The surface covered by the nanobody was mostly helical, a patch of leucine and isoleucine side chains interspersed with lysines and acidic residues and bordered by loops. It belonged to an XRE family transcriptional regulator from Sphingobacterium.

The target sequence, possibly one domain of the protein: MNEKHDKKTDINLKKLEDALKNIKARFQSNEIKHMKEIATPSFYVNGLYKAMSMGYNTFITRFEHPEELTLKDILKLADISNTDADLIFKIAIENAKKEHEKYDISHLTEK

The starting nanobody: DVQLQASGGGSVQAGGSLRLSCVASQNLPIDSHLGWYRQVPGSQRERVALIVNGIALYAGSVEGRFTISRDNAKNSIYLQMNNLKPEDSAVYYCRALGDGIYWGQGTQVTVSS

Computed backbone of the complex, before any changes:
Amino acid sequence: MNEKHDKKTDINLKKLEDALKNIKARFQSNEIKHMKEIATPSFYVNGLYKAMSMGYNTFITRFEHPEELTLKDILKLADISNTDADLIFKIAIENAKKEHEKYDISHLTEK
Amino acid sequence: DVQLQASGGGSVQAGGSLRLSCVASQNLPIDSHLGWYRQVPGSQRERVALIVNGIALYAGSVEGRFTISRDNAKNSIYLQMNNLKPEDSAVYYCRALGDGIYWGQGTQVTVSS
């Protein structure tokens, strides 16, 4: 009998699989504009951060602040969602560039 | 760095079962992504199953028929393939995403009608 939840991983696998398929489809259709959309109620956040082998706070912080995402984080998301990593890298880079502009560092890079 | 060795392929009639094994040359971190991929000549390699942090994910075409598992003590992952169909015929590869990307050599699975 394998009906009991594993309390450490306590996730609904069907909801996770559905969320991951949706994530793949939305990256392929270019509907995801910001990485923070992954960390919203539109997707199964409880399952996602566990599948990413992250703590909840780390997951939320990194997806809300994509300049904090590592290349490995992006590869992990690509693996679990079965998505071309280049599609995810593109969005994360665009988000990081906009966040960089908010810090107004142009005076540091101009001569 | 890490060598992966896949085995357990063979020929089987439709409806049969096979169990693939993949042994790593050294311990892999528990948060490694370990998976099975397959390829038919002339096609791209496709993901069949992935296990990470105790969570198993499957391609829709194999869901309910295949089971991926990990034995940390033996540095091994397995793919139990039940109710095999001719369209499951392919070369199967194991893969690890840990501190790098590592591929095993393929093992042929042939399912006859």

All structures and effects on binding here were computed, not measured, and may be mistaken. Numbering runs sequentially along each chain and follows no antibody scheme. Every substitution was in the binder, and each trial was built on and compared with the best design so far, the incumbent.

At the start, binder H33 in CDR1 hydrogen-bonded to target D79, and R95 in CDR3 formed a salt bridge with the same carboxylate. Framework R47 hydrogen-bonded to the backbone of target D79 and I80. CDR2 laid L50, I55 and L57 against largely nonpolar surface, while CDR3 reached target K72 and L75.

Trial 1, L97D, was predicted to diminish binding severely. This CDR3 leucine had rested on target L75, and with aspartate the nanobody could not be placed reliably. A short, charged side chain was probably a poor partner for a leucine, particularly with the target's acidic D79 nearby.

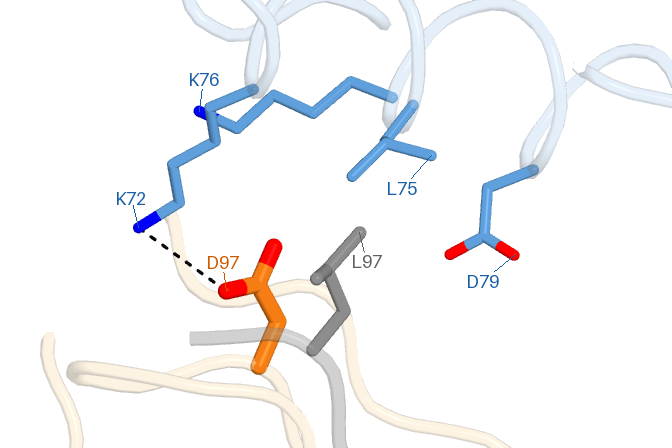
L97D is shown with target K72, L75, K76 and D79, the old side chain in gray, the new in orange and the target residues in blue. Throughout, dashed lines are the polar contacts of just the one model drawn; the text goes by what most predictions agree on, which may be fewer bonds.

With I55L+L97A in trial 2, predicted binding diminished. In CDR2, L55 kept target I11 and A51 but exchanged K50 for L13, while the small A97 let go of target L75. Binder V52 gained contact with target I80, but binder L50 left target D79, and the backbone hydrogen bond from binder G98 to target K72 disappeared. Either substitution could have been responsible.

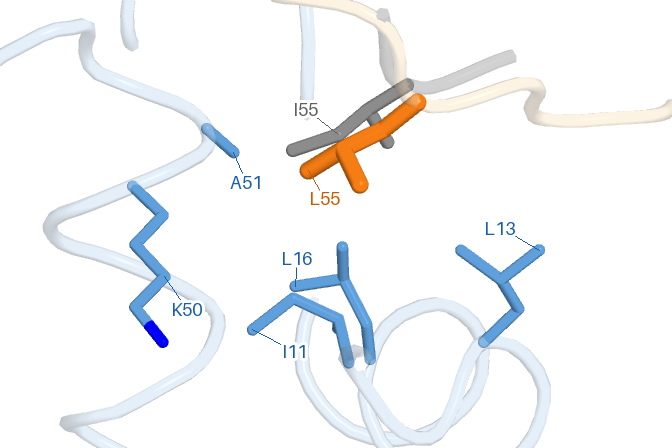
I55L is shown among target I11, L13, L16, K50 and A51.

Trial 3 introduced N53D+L97S, which sharply diminished predicted binding. N53 in CDR2 had hydrogen-bonded to the backbone of target K50, and the variant had no dependable binding mode. Aspartate cannot donate a hydrogen bond as asparagine does, and serine offers target L75 little nonpolar surface, so both were plausible liabilities.

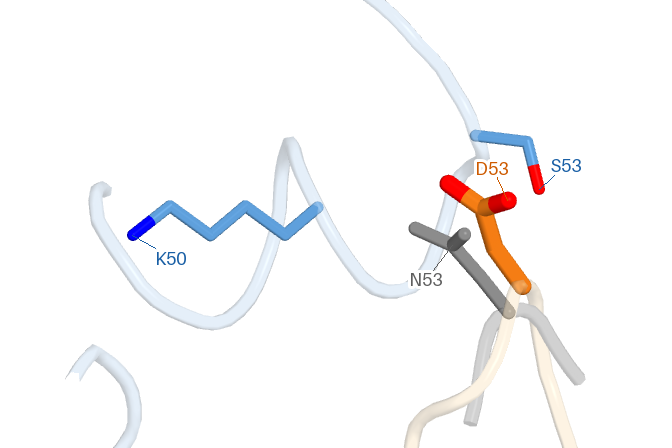
N53D appears beside target K50 and S53.

Y58F+D99Y, in trial 4, was predicted to leave binding essentially unchanged. Neither aromatic residue at CDR2 position 58 held a lasting contact, and in CDR3 the tyrosine gave up only the aspartate's glancing touch on target K72. Both side chains seemed peripheral.

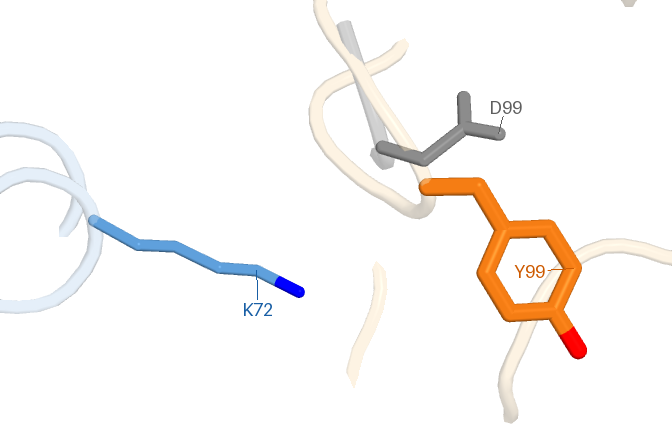
D99Y is drawn with target K72.

In trial 5, V52Q+I55V was predicted to diminish binding greatly. Within CDR2, V52 had grazed target A51, S53 and I80, and I55 had lain against target I11, K50 and A51. No trustworthy complex emerged. The longer, polar glutamine may have fitted badly, or the shorter valine at 55 may have left a gap.

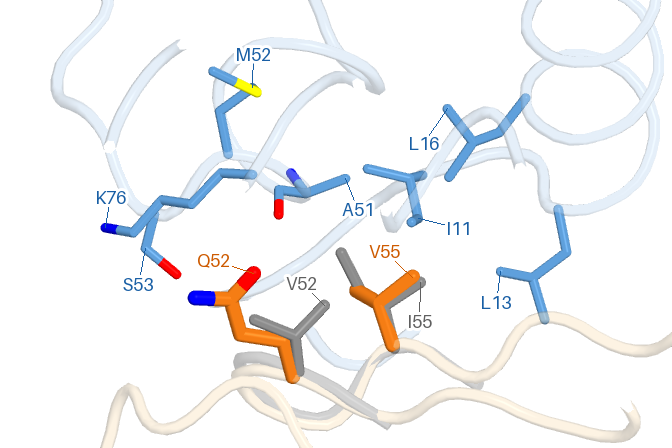
V52Q+I55V is laid onto the earlier design's pose, with target residues including I11, L13, A51 and S53.

Trial 6, L97I, made no appreciable difference to predicted binding. The isoleucine leaned on target K72 and K76 instead of L75. Binder H33 traded its hydrogen bond to target D79 for one to the A51 backbone, while binder Y37 and the D31 backbone gained bonds to target D79 and S53, respectively. Lysine stems offer nonpolar surface too, and the exchanges apparently balanced. The starting design remained the incumbent.

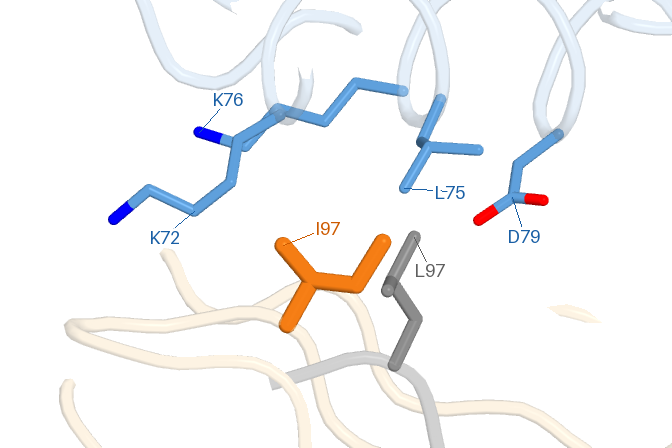
L97I is shown against target K72, L75, K76 and D79.

N53L+L97F followed in trial 7 and was predicted to diminish binding. L53 still touched target K50 but could not make the asparagine's hydrogen bond, while F97 spread across target K72, L75 and K76. The new hydrogen bonds from binder D31, H33 and Y37 seen in trial 6 appeared again. Losing the polar contact at 53 may have outweighed these gains, although the two substitutions were not separated.

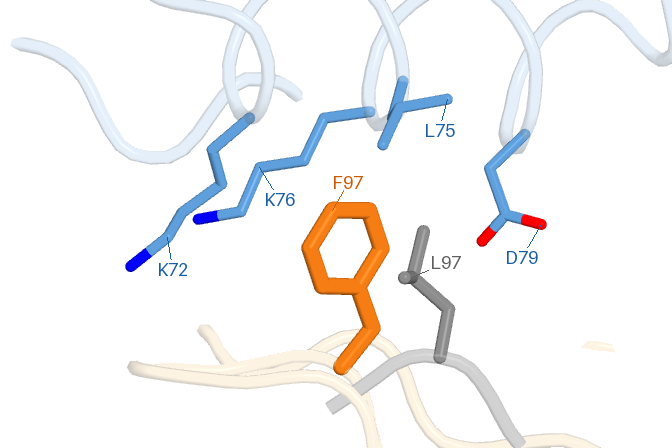
L97F is drawn with target K72, L75, K76 and D79.

For trial 8, D31W+L57F, the prediction was diminished binding. In CDR1, a faint contact with target S53 became a backbone hydrogen bond from W31. In CDR2, F57 retained target L20 and I80 and added L16, and the backbone of binder D99 also bonded to target K72. These added contacts did not explain the decline.

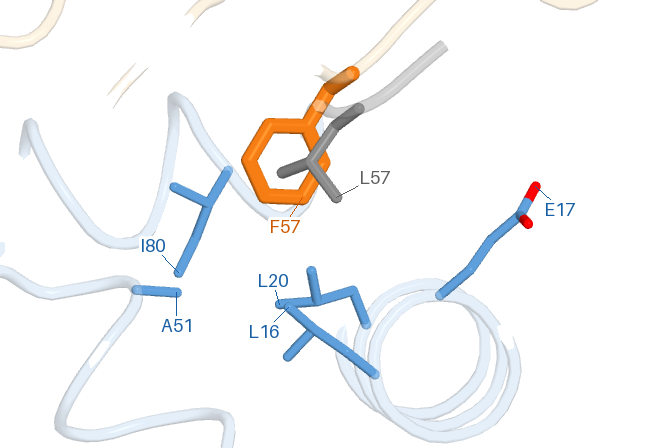
L57F appears among target L16, E17, L20, A51 and I80.

Trial 9 brought N53G+L97R, and modelled binding diminished. Glycine lost the hydrogen bond to the target K50 backbone, and R97 left target L75 to lie against D79 in a salt bridge. Since binder R95 already paired with that carboxylate, a second arginine may have added too little to cover the losses.

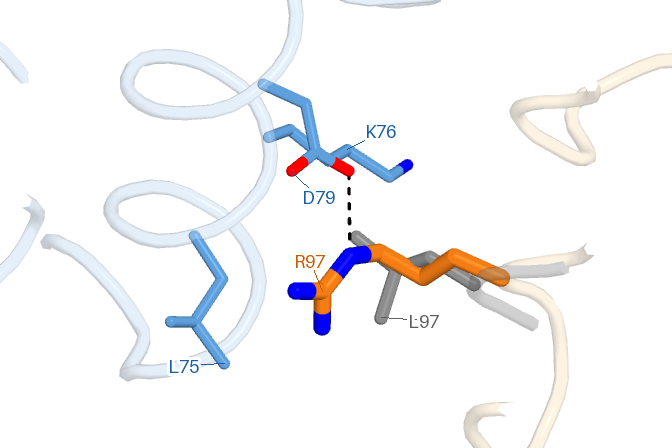
L97R is shown with target L75, K76 and D79.

In trial 10, I30S+L97F was predicted to boost binding. Where leucine had met only target L75, the phenyl ring covered K72, L75, K76 and D79, successive turns on one face of a helix. In CDR1, I30 had made no stable contact and S30 merely brushed target E3. The ring offered the more obvious explanation, but it had also been present in trial 7, and a contribution from serine could not be excluded. Both substitutions passed into the new incumbent.

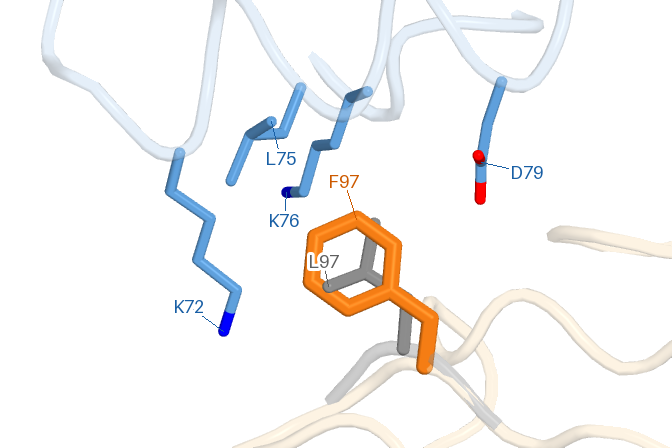
L97F is seen alongside target K72, L75, K76 and D79.

N53K, alone in trial 11, was predicted to diminish binding drastically. The hydrogen bond to the target K50 backbone vanished, and the new lysine found no lasting partner. Its positive charge may have been unwelcome near K50, but the loss of the asparagine amide was what every variant at this position shared.

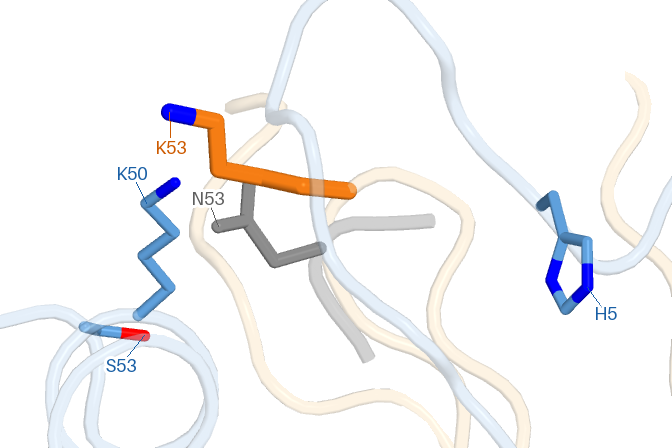
N53K is drawn near target H5, K50 and S53.

Trial 12, Y58G, boosted predicted binding. The tyrosine had only skimmed target E17, whereas the glycine backbone hydrogen-bonded to it. Binder E63 also no longer sat close to that glutamate, relieving an encounter between like charges. Since phenylalanine had changed little in trial 4, removing the ring or freeing the backbone probably let this stretch settle against the target. G58 was carried forward.

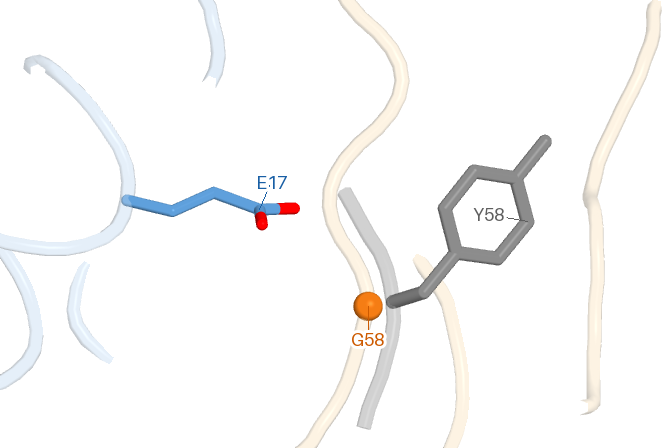
Y58G appears with target E17.

With R95D in trial 13, binding was predicted to diminish steeply. The salt bridge to target D79 was lost, and D95 made no persistent contact. The backbone bonds from binder G58 to target E17 and from binder G98 to target K72 went too. New contacts from binder Y37 and V52, to target D79 and A51 respectively, evidently could not offset a charge reversal facing a carboxylate.

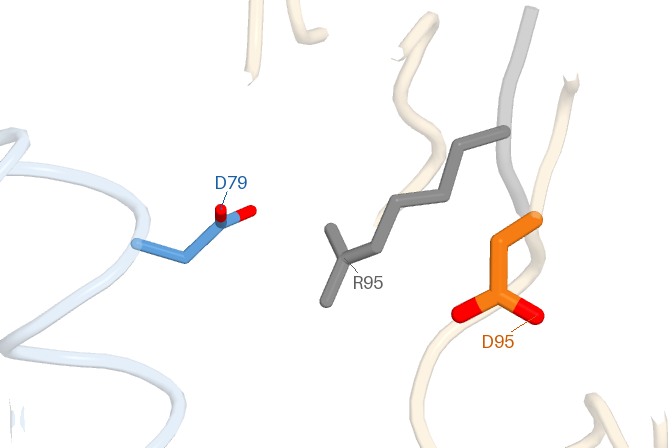
R95D is shown with target D79.

Trial 14, G98L, left predicted binding about level. This CDR3 position hydrogen-bonded to target K72 through its backbone both before and after, which probably explained why the added side chain mattered little. The incumbent kept its glycine.

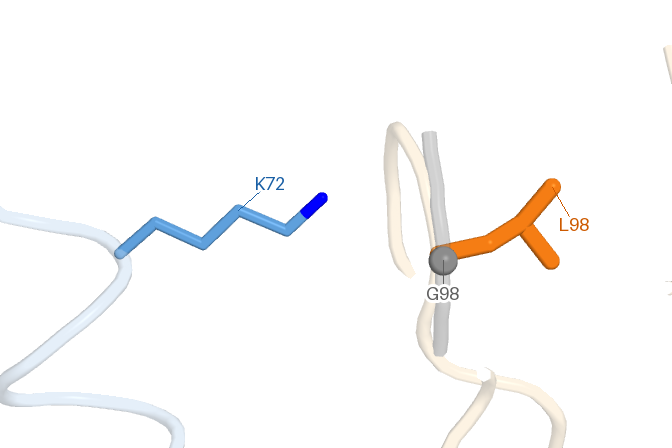
G98L is drawn beside target K72.

I55E+L57E, in trial 15, was predicted to diminish binding profoundly. In the incumbent, I55 lay on target I11 and A51, and L57 on target L16, E17, L20 and I80. The variant could not be positioned with any certainty. Burying carboxylates on this mostly hydrophobic patch would be expected to cost them their hydration, with possible repulsion from target E17 besides.

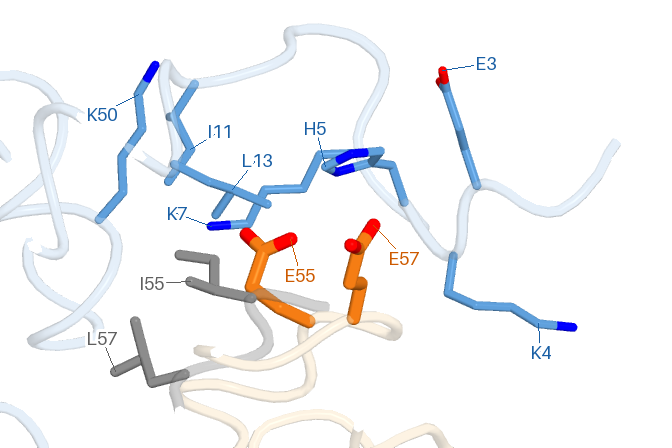
I55E+L57E is laid onto the earlier design's pose, with target residues including K7, I11, L13 and K50.

Trial 16 made I55L by itself, and predicted binding was greatly diminished. Leucine kept target I11 and A51 and added L13, but neighbouring contacts gave way: binder L50 lost target D79, binder L57 lost target L20, and binder N53 lost a hydrogen bond to target S53. Moving the side-chain branch by one carbon seemed to disturb the seating of CDR2, and may also have contributed in trial 2.

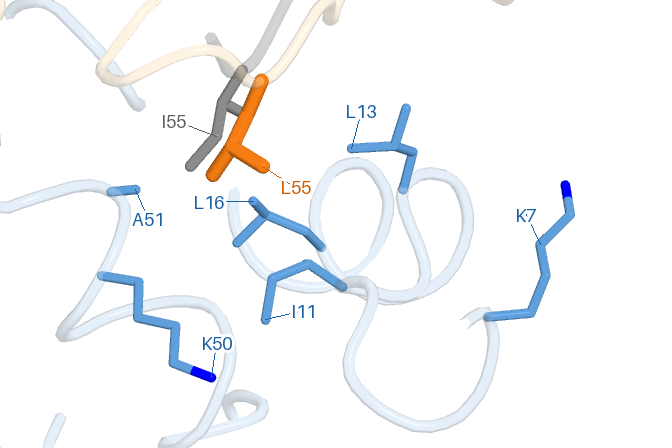
I55L appears with target K7, I11, L13, L16, K50 and A51.

In trial 17, F97W+G98A was predicted to boost binding. In the incumbent's model, F97 covered target K72, L75 and K76, and the larger indole reached D79 as well. A98 kept only a light touch on target K72 in place of the backbone hydrogen bond, and binder L50 lost contact with target D79. Broader aromatic packing plausibly outweighed those losses, though neither substitution was tested alone. Both were kept.

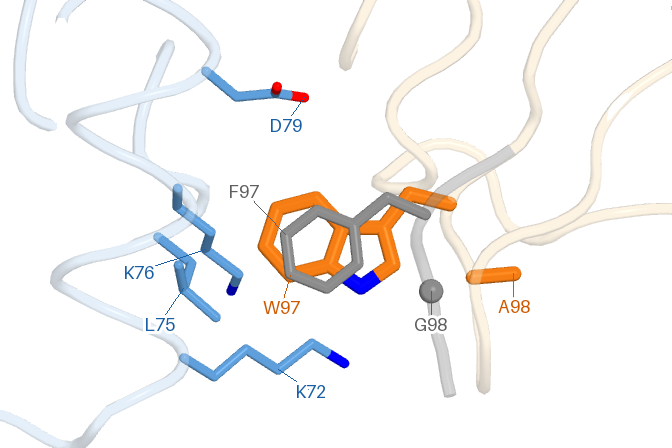
F97W+G98A is shown with target K72, L75, K76 and D79.

The design from trial 17 was the best overall. It differed from the start by I30S+Y58G+L97W+G98A, had a confidently modelled interface, and was predicted to bind far better than the starting nanobody.

The final sequence: DVQLQASGGGSVQAGGSLRLSCVASQNLPSDSHLGWYRQVPGSQRERVALIVNGIALGAGSVEGRFTISRDNAKNSIYLQMNNLKPEDSAVYYCRAWADGIYWGQGTQVTVSS

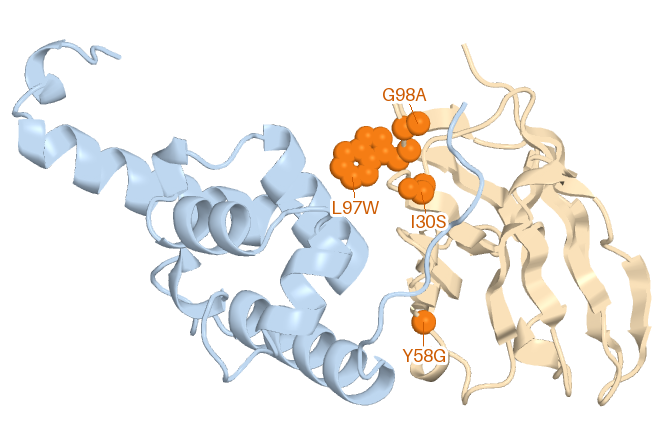
The whole final complex is shown with the target in pale blue, the binder in pale orange and the side chains that differ from the start as orange spheres.

The predictions favored a binder that met target D79 with a positive arginine at 95 and a hydrogen-bonding histidine at 33, while binder R47 held the adjacent backbone, although H33 and R47 were never varied. At binder position 97, the best designs laid a broad aromatic ring across target K72, L75 and K76. In CDR2, the preference was for an asparagine at 53 to bond with the target K50 backbone and S53, a beta-branched isoleucine at 55 against target I11 and A51, a leucine at 57 on target L16, L20 and I80, and a glycine at 58, whose backbone joined that of binder A59 in bonding to target E17. The clearest things to avoid were an acid at 95 or 97, lysine at 53, paired acids at 55 and 57, and even the seemingly conservative leucine at 55.